Designing a minibinder against a 2'-5' RNA ligase

This site mixes charged and polar groups with aromatic rings across its strands and loops. A binder must cover the nonpolar surfaces while finding partners for the polar groups it takes out of water. The target is a 2'-5' RNA ligase from Bacteroidales, and the binder is a 65-residue minibinder.

Target sequence: MKSYLEIKVPISFDAPWFSELRTALKDIPVYWQNGYYHITIVFLDETKNLPMVVAIMHKYLDNANAISITFDKLDVFSTWSGLFIVHLTATRIPEVFQSLVNEIRNEIAFTGSNIQSNFRLHVTLGRISNPEADIKDIEFLIDEIDFPSLTLTLNEVEYREFRGRSIYRNTLK

Starting binder: MKLDFTPEEEKELEQLEKDLKARLDAAFAKNNGEGFVDGEDDISVEFLENRIDDLKQKVKDRQNQ

Co-folded model of the target and the binder:
């Protein structure tokens, strides 16, 4: 089965900086995220030994502390699929978070599960599929935004079956 | 850059790209053409984007061997 581990990011669609971003890009068709913001820690294309995967979640997440991240950048990148991803990110990933992500991903891979290859700290805000759009124009418009750095506490983790049930949840301390 | 897909990889990529476009178009239609992506649509789209990226990266890595 397909599954994923995520951590929720508590931002609001109506925050002033997000409203400015939407206004700056008002002439571009954007598929905006609304009401769901997260960082994906790992996607499993194929889950092997689900009891062991769940044990890994307990091992690393039952007693983990809440994670403070300072998101200091609005940016855009292109995917191999040809989408432009408008996202919130951080210049520095807290060492404790990067270590947690790496350890979980490595142990899940040792179960024989097929995981998607790379972790990138990004919070998707919107997607642009317009083939006529130039990423440089989008970068310019985003750079005009007076973005305040956001220090957020991330504490809601969830491991879910893809389009299915929640398997593990925890609120980090 | 030109990627040399196998016939099976070409079929998979074509299906993934079709599915991605269908998910985005459905999300756009739901929001009265405003282009909103809700949580279920977001995770579905992200999954497809990552599979496409992994497939293309795999082919690129194979060509550099």
């Amino acid at each position: 089965m397909k599954s994923y581990l995520e951590i929720k990011v508590p931002i609001s669609f109506d925050a002033p900086w997000f409203s400015e971003l939407r206004t700056a890009l008002k002439d571009i068709p954007v598929y905006w995220q609304n009401g769901y913001y997260h960082i994906t820690i790992v996607f499993l294309d194929e889950t092997k030994n689900l009891p062991m995967v769940v044990a890994i979640m307990h091992k690393y997440l039952d007693n983990a502390n809440a994670i403070s991240i300072t998101f200091d950048k609005l940016d855009v990148f292109s995917t191999w699929s040809g989408l432009f991803i408008v996202h919130l990110t951080a210049t520095r990933i807290p060492e404790v978070f990067q270590s947690l992500v790496n350890e979980i991903r490595n142990e899940i891979a040792f179960t024989g599960s097929n995981i998607q290859s790379n972790f990138r700290l990004h919070v998707t805000l919107g997607r642009i599929s317009n083939p006529e759009a130039d990423i440089k124009d989008i970068e310019f418009l985003i750079d005009e935004i007076d973005f305040p750095s956001l220090t957020l506490t991330l504490n809601e983790v969830e491991y879910r079956e893809f389009r299915g049930r929640s398997i593990y949840r925890n609120t980090l301390k | 850059m030109k990627l040399d897909f196998t016939p099976e990889e070409e079929k998979e990529l074509e299906q993934l790209e079709k599915d991605l476009k269908a998910r985005l178009d459905a999300a756009f239609a739901k929001n009265n053409g405003e282009g909103f992506v809700d949580g279920e649509d977001d995770i579905s789209v992200e999954f497809l984007e990552n599979r496409i990226d992994d497939l293309k990266q795999k082919v690129k890595d194979r060509q550099n061997q």

Every structure and binding effect here, however believable, is computed rather than measured. Each trial edits the template, the best design so far. Edits always belong to the binder, and those made together share one outcome.

Trial 1. What does V37K + S44E do? The binder's loop residue Val37 touches target Tyr31 and pairs its backbone with target Trp32 and Asn34; Ser44, in helix 2, hydrogen-bonds to target Arg163. Result: it scores about level with the template, which stays. Glu44 gains a salt bridge to that arginine, but Lys37 only grazes target Asn34, so gain and loss may cancel.

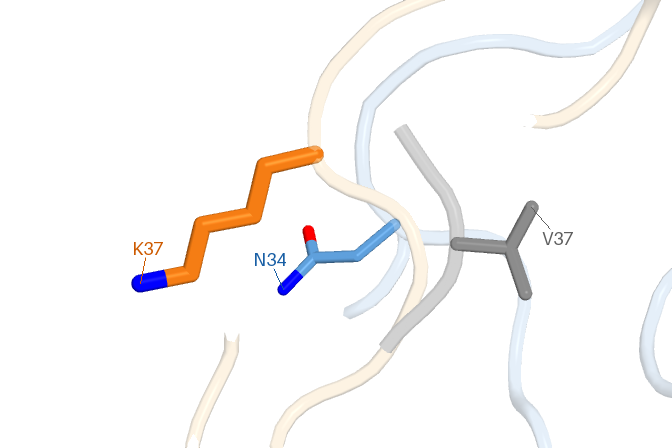
V37K near target Asn34, the old binder overlaid on the new pose, with the old side chain gray, the new orange and target residues blue. In every panel, a dashed line is a polar contact in that particular model; the text follows the consensus of the predictions, so the two can differ.

Trial 2. How does F28Y + F36I + D54E fare? Phe28, in helix 1, rests on target Tyr31, and Phe36, in the loop, on target Phe13, Trp32 and Asn34. Asp54, in helix 2, contacts target Gln116 and Ser117. Result: it scores higher and becomes the template. Tyr28 hydrogen-bonds to the backbone of target Val30, Ile36 pairs backbones with target Trp32 and Asn34, and Glu54 hydrogen-bonds to target Gln116. A better-seated loop may contribute.

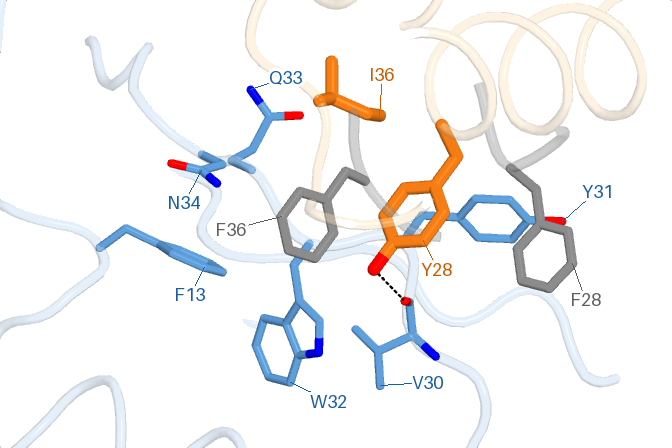
F36I and F28Y with target Phe13 and Val30 through Asn34.

Trial 3. What follows from L24V + E40V + N50D? Leu24, in helix 1, lies against target Tyr31 and Leu83; in helix 2, Glu40 touches target Arg163 and Asn50 touches target Gln116. Result: it scores far below the template, with no reliable binding pose. The shorter valine may underfill a nonpolar patch, though either charge change could also be responsible.

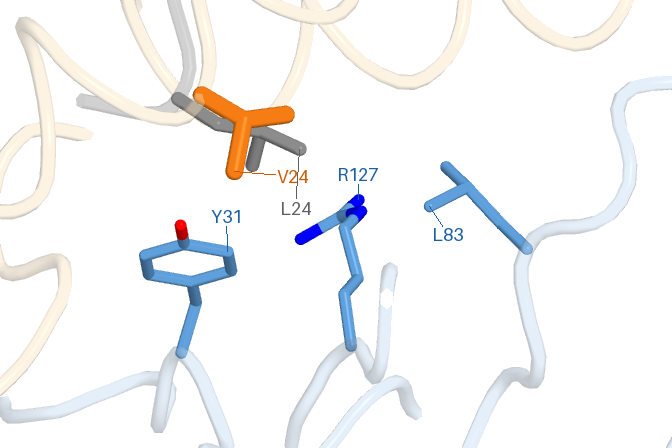
L24V with target Tyr31, Leu83 and Arg127.

Trial 4. What about L3Y + L20M + I36L? Leu3, near the binder's N-terminus, touches target Trp80; Leu20, in helix 1, touches target Leu83; Ile36 lies along target Trp32 to Asn34. Result: binding is less likely, by the model. All three replacements keep those contacts, and Met20 and Leu36 add more, so the contacts do not explain the drop.

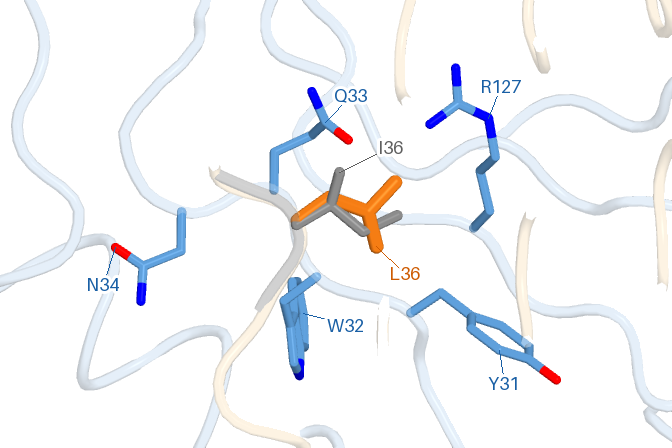
I36L with target Tyr31 through Asn34 and Arg127.

Trial 5. What happens with L24W + E46D? Leu24 covers target Tyr31 and Leu83. Glu46, in helix 2, hydrogen-bonds to target His38 and Thr40 and pairs with target Arg127. Result: the design falls far below the template, and the model cannot place it reliably. Tryptophan may crowd the patch, while aspartate, one carbon shorter, may miss glutamate's partners.

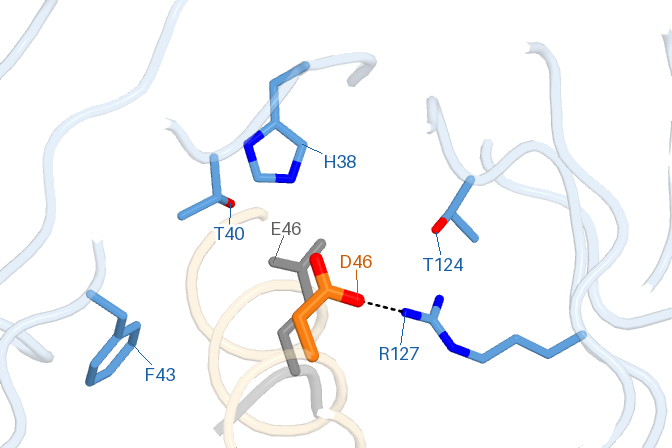
E46D with target His38, Thr40 and Arg127.

Trial 6. Where does V37K + K60Y land? Val37 now touches target Asn34, and Lys60, late in helix 2, touches target Trp80. Result: it is more likely to bind, by the model, and both edits are kept. The partners are unchanged. Tyrosine plausibly offers the tryptophan ring a broader surface, but its effect is not isolated.

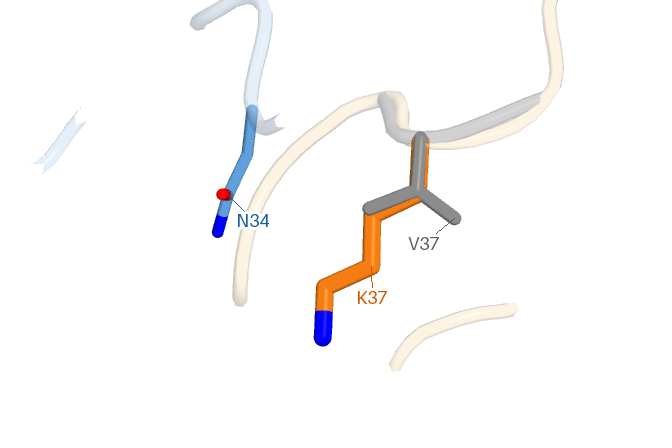
V37K beside target Asn34.

Trial 7. What does F47Y + R51K bring? In helix 2, Phe47 sits among target Lys2, Tyr4, Phe43 and Phe162, and Arg51 lies near the like charge of target Lys2. Result: it scores much the same, and the template stands. Tyr47 retains all but target Tyr4, while Lys51 just brushes target Asp45. Both swaps conserve the chemistry, which may explain the tie.

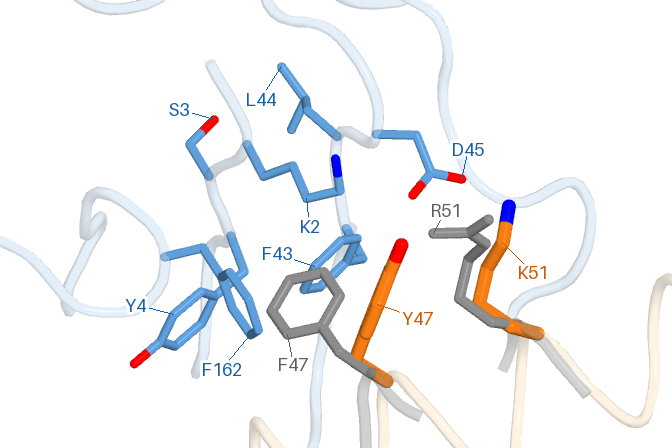
F47Y and R51K with target Lys2, Phe43, Asp45 and Phe162.

Trial 8. How does E34Q + E49H + D53N compare? The loop's Glu34 makes a backbone hydrogen bond to target Asn34. In helix 2, Glu49 pairs with target Arg127, and Asp53 bonds to the backbone of target Trp80. Result: about even with the template, so nothing is kept. His49 gives up the salt bridge for contacts with target Thr79, Ser81 and Ile85, which may compensate. Gln34 and Asn53 preserve their hydrogen bonds.

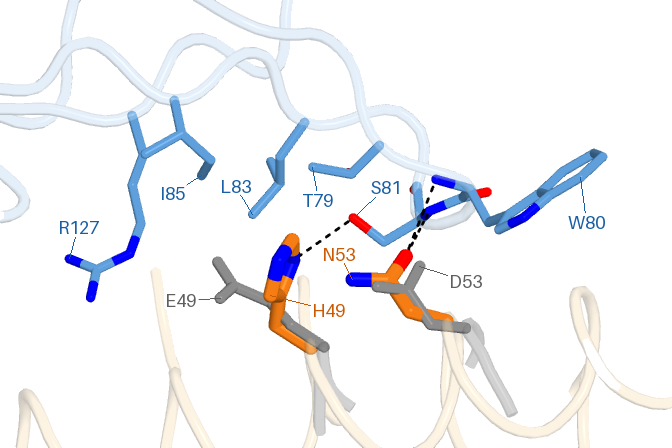
E49H and D53N with target Thr79 through Ser81, Ile85 and Arg127.

Trial 9. What comes of I36W + E46W + I52Q? Ile36 follows target Trp32 to Asn34, Glu46 engages target His38, Thr40 and Arg127, and Ile52, in helix 2, touches target Ser81. Result: binding is far less likely, by the model, and no trustworthy pose emerges. Tryptophan cannot supply the carboxylate at position 46, a plausible cause among several.

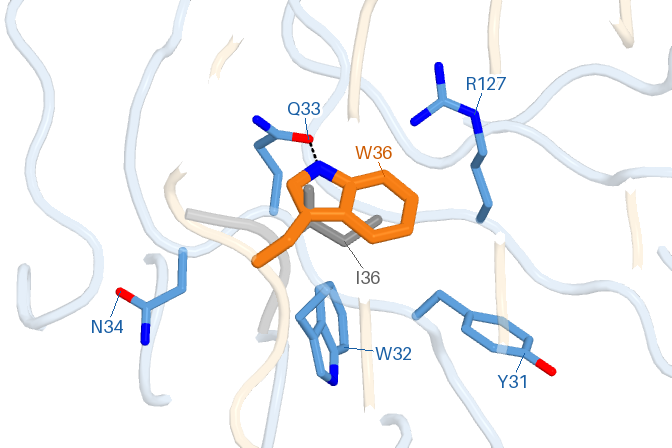
I36W with target Tyr31 through Asn34 and Arg127.

Trial 10. And L20W + S44W? Leu20 rests on target Leu83; Ser44 touches target Phe162 and hydrogen-bonds to target Arg163. Result: the pair scores far below the template. Trp20 meets target Ser129 instead, and Trp44 touches both old partners without the hydrogen bond. The large rings may disturb how the helices sit.

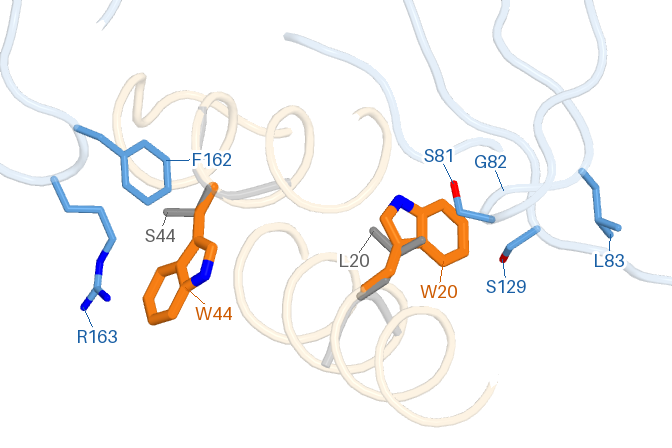
S44W and L20W with target Leu83, Ser129, Phe162 and Arg163.

Trial 11. What does E40D + F47L + D53M change? Glu40 pairs with target Arg160, Phe47 contacts target Phe43 and its neighbors, and Asp53 bonds to the backbone of target Trp80. Result: the score holds roughly steady, and the template remains. Asp40 keeps the salt bridge, Leu47 keeps most of the packing, and Met53 lies against target Thr79 to Ser81. Position 47 apparently does not require a ring.

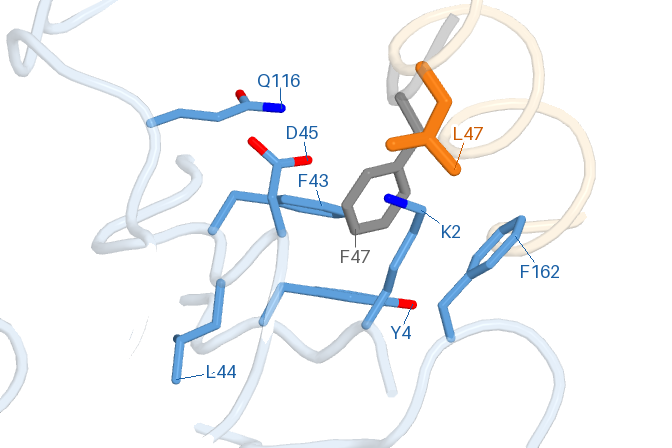
F47L with target Lys2, Tyr4, Phe43 and Phe162.

Trial 12. How does R23Q + L24I + E34R do? Arg23, in helix 1, sits near the like charge of target Arg163; Leu24 covers target Tyr31 and Leu83; Glu34 bonds through its backbone to target Asn34. Result: it scores below the template. Gln23 removes the like-charge pairing, and Ile24 and Arg34 keep their partners, but binder Lys21 and Tyr28 lose contacts with target Tyr31 and Trp32. Isoleucine's different branching may shift helix 1.

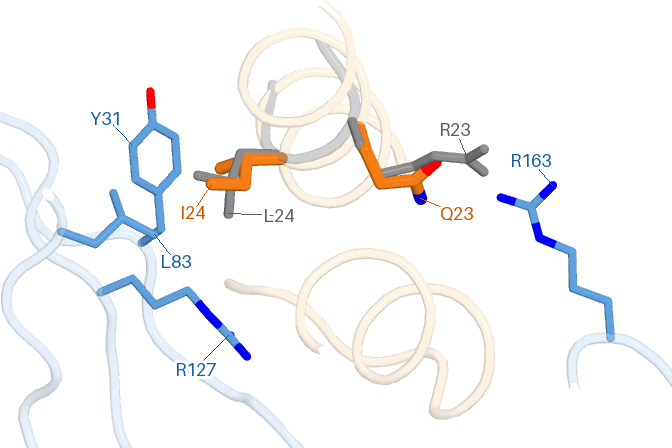
L24I and R23Q with target Tyr31, Leu83 and Arg163.

Trial 13. What is the effect of I36Y + E40A? Ile36 pairs backbones with target Trp32 and Asn34, and Glu40 forms a salt bridge with target Arg160. Result: by the model, this design is far less likely to bind. Tyr36 keeps the backbone pairing, but Ala40 makes no lasting contact. The lost charge may matter, as may the bulkier loop residue.

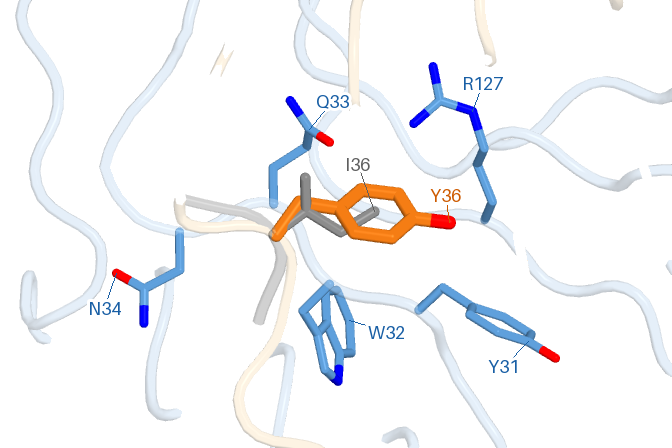
I36Y with target Tyr31 through Asn34 and Arg127.

Trial 14. Where does D25W + G39W + K56L lead? Asp25, in helix 1, hydrogen-bonds to target Tyr31. In helix 2, Gly39 skims target Tyr36, and Lys56 bonds to the backbone of target Trp80. Result: it scores far lower than the template. Trp39 reaches target Tyr36 and Arg160, but Trp25 and Leu56 lose both hydrogen bonds. The added bulk seems a poor exchange for them.

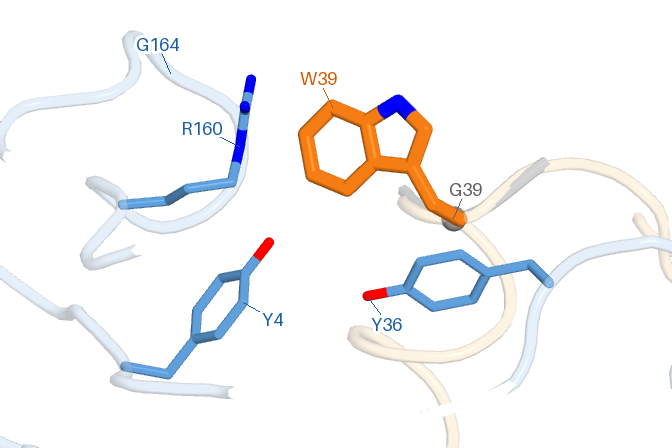
G39W with target Tyr36 and Arg160.

Trial 15. What about L3A + I36V + Q57N? Leu3 touches target Trp80, Gln57 in helix 2 hydrogen-bonds to it, and Ile36 follows target Trp32 to Asn34. Result: the model finds binding less likely. Val36 keeps its contacts, whereas Ala3 lets go of the tryptophan and Asn57 scarcely reaches it. Shorter side chains may leave that ring less well covered.

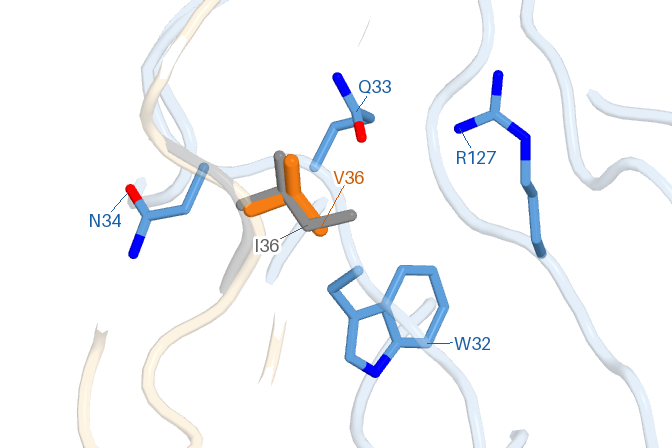
I36V with target Trp32 through Asn34 and Arg127.

Trial 16. How does L13A + K21M + R51K fare? In helix 1, Leu13 has no regular target partner and Lys21 hydrogen-bonds to target Tyr31; Arg51 lies near target Lys2. Result: it scores above the template and replaces it. Met21 lies against target Tyr31 and Ser129, while Ala13 and Lys51 make no lasting contact. Methionine may extend the nonpolar patch beside binder Leu24, and reduced repulsion at position 51 could help.

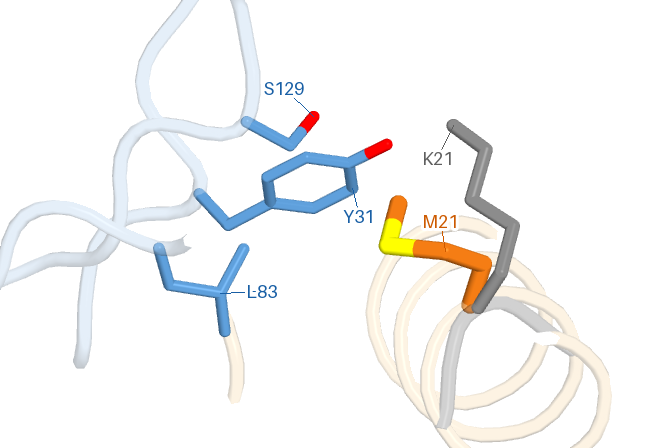
K21M with target Tyr31, Leu83 and Ser129.

Trial 17. What does D25E + S44E + F47Y give? Asp25 and Ser44 hydrogen-bond to target Tyr31 and Arg163, respectively, and Phe47 touches target Lys2, Phe43 and Phe162. Result: no real change in score, and the template stays. Glu25 rests on the tyrosine, Glu44 forms a salt bridge with the arginine, and Tyr47 hydrogen-bonds to target Asp45. Taking these polar groups out of water may offset their new bonds.

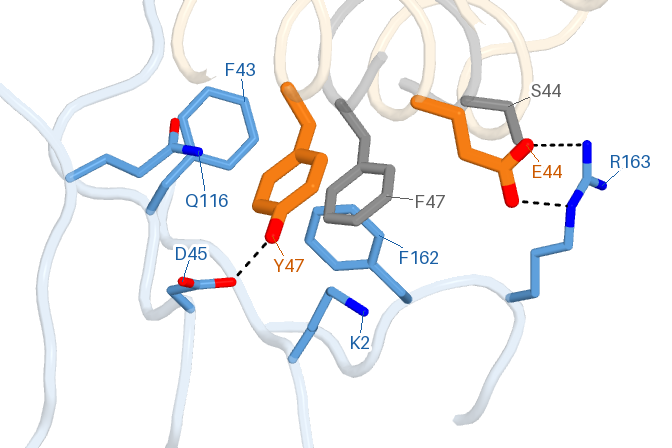
F47Y and S44E with target Phe43, Asp45, Phe162 and Arg163.

Trial 18. What follows from D42M + V45D + Q57V? In helix 2, Asp42 bonds to target Gln33, His38 and Arg127, Val45 leans on that arginine, and Gln57 hydrogen-bonds to target Trp80. Result: it scores far below the template, without a dependable pose. Methionine cannot replace the aspartate's polar network, and the acid introduced at position 45 apparently does not make up for it.

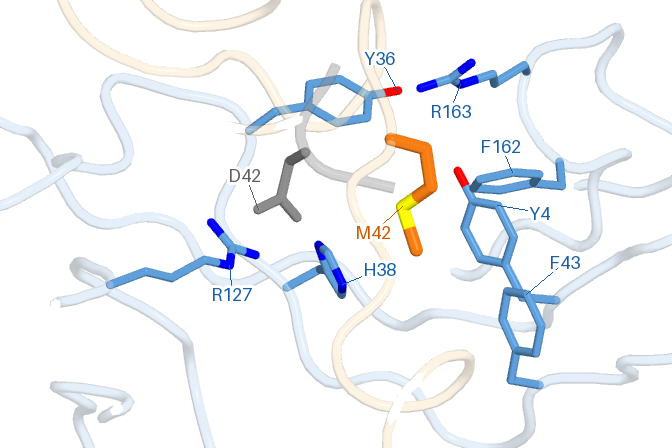
D42M with target Tyr36, His38 and Arg127.

Trial 19. What happens with D25E + N31G + S44E? Asp25 hydrogen-bonds to target Tyr31 and Ser44 to target Arg163; Asn31, in helix 1, has no regular target partner. Result: it is more likely to bind, by the model, and becomes the template. Glu25 rests on the tyrosine, and binder Glu40, Asp41 and Glu44 all pair with the arginine. Trial 17 shares two of these edits, so the difference lies in adding Gly31, keeping Phe47, or both. Gly31 makes no lasting contact but may ease the turn into the loop.

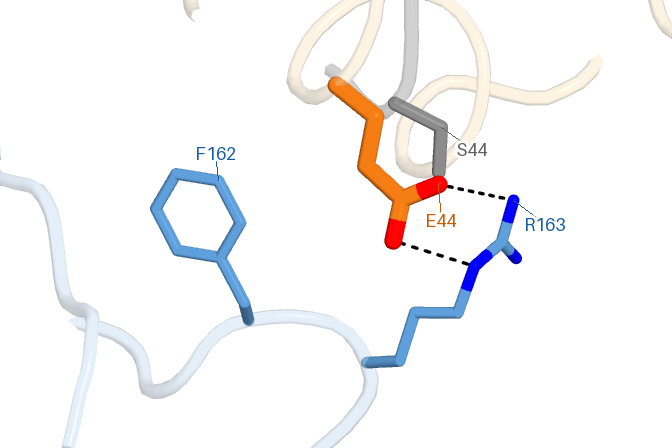
S44E with target Phe162 and Arg163.

The design from trial 19 is the best overall. It scores far above the start, with a confidently predicted interface, and carries the edits of trials 2, 6, 16 and 19.

Final binder: MKLDFTPEEEKEAEQLEKDLMARLEAAYAKGNGEGIKDGEDDIEVEFLENKIDELKQKVYDRQNQ

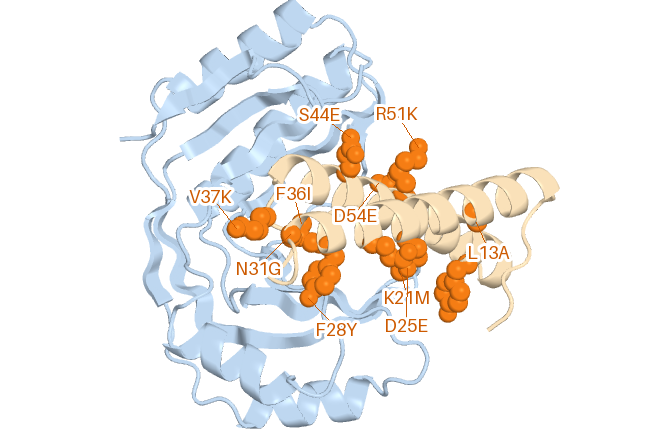
The final complex, with the target pale blue, the binder pale orange and side chains that differ from the start as orange spheres.

What does this target want? The predictions favor an acidic helix 2: Asp42 and Glu46 at target His38 and its polar neighbors, and acids at binder positions 40, 41 and 44 facing target Arg160 and Arg163. Nonpolar binder Ile43 and Phe47 cover target Phe43 and Phe162, with leucine apparently tolerated at 47.

They also favor binder Leu20, Met21, Leu24 and Tyr28 around target Tyr31, Leu83 and Ser129, and binder Ile36 pairing its backbone with target Trp32 and Asn34. Target Trp80 is best surrounded by packing from binder Leu3 and Tyr60 and hydrogen bonds from Lys56 and Gln57.

The predictions argue against replacing binder Leu24, Ile36, Asp42 or Glu46, removing the charge at 40, or adding tryptophans at the interface. Each warning rests on combined edits, so no single substitution is proven responsible.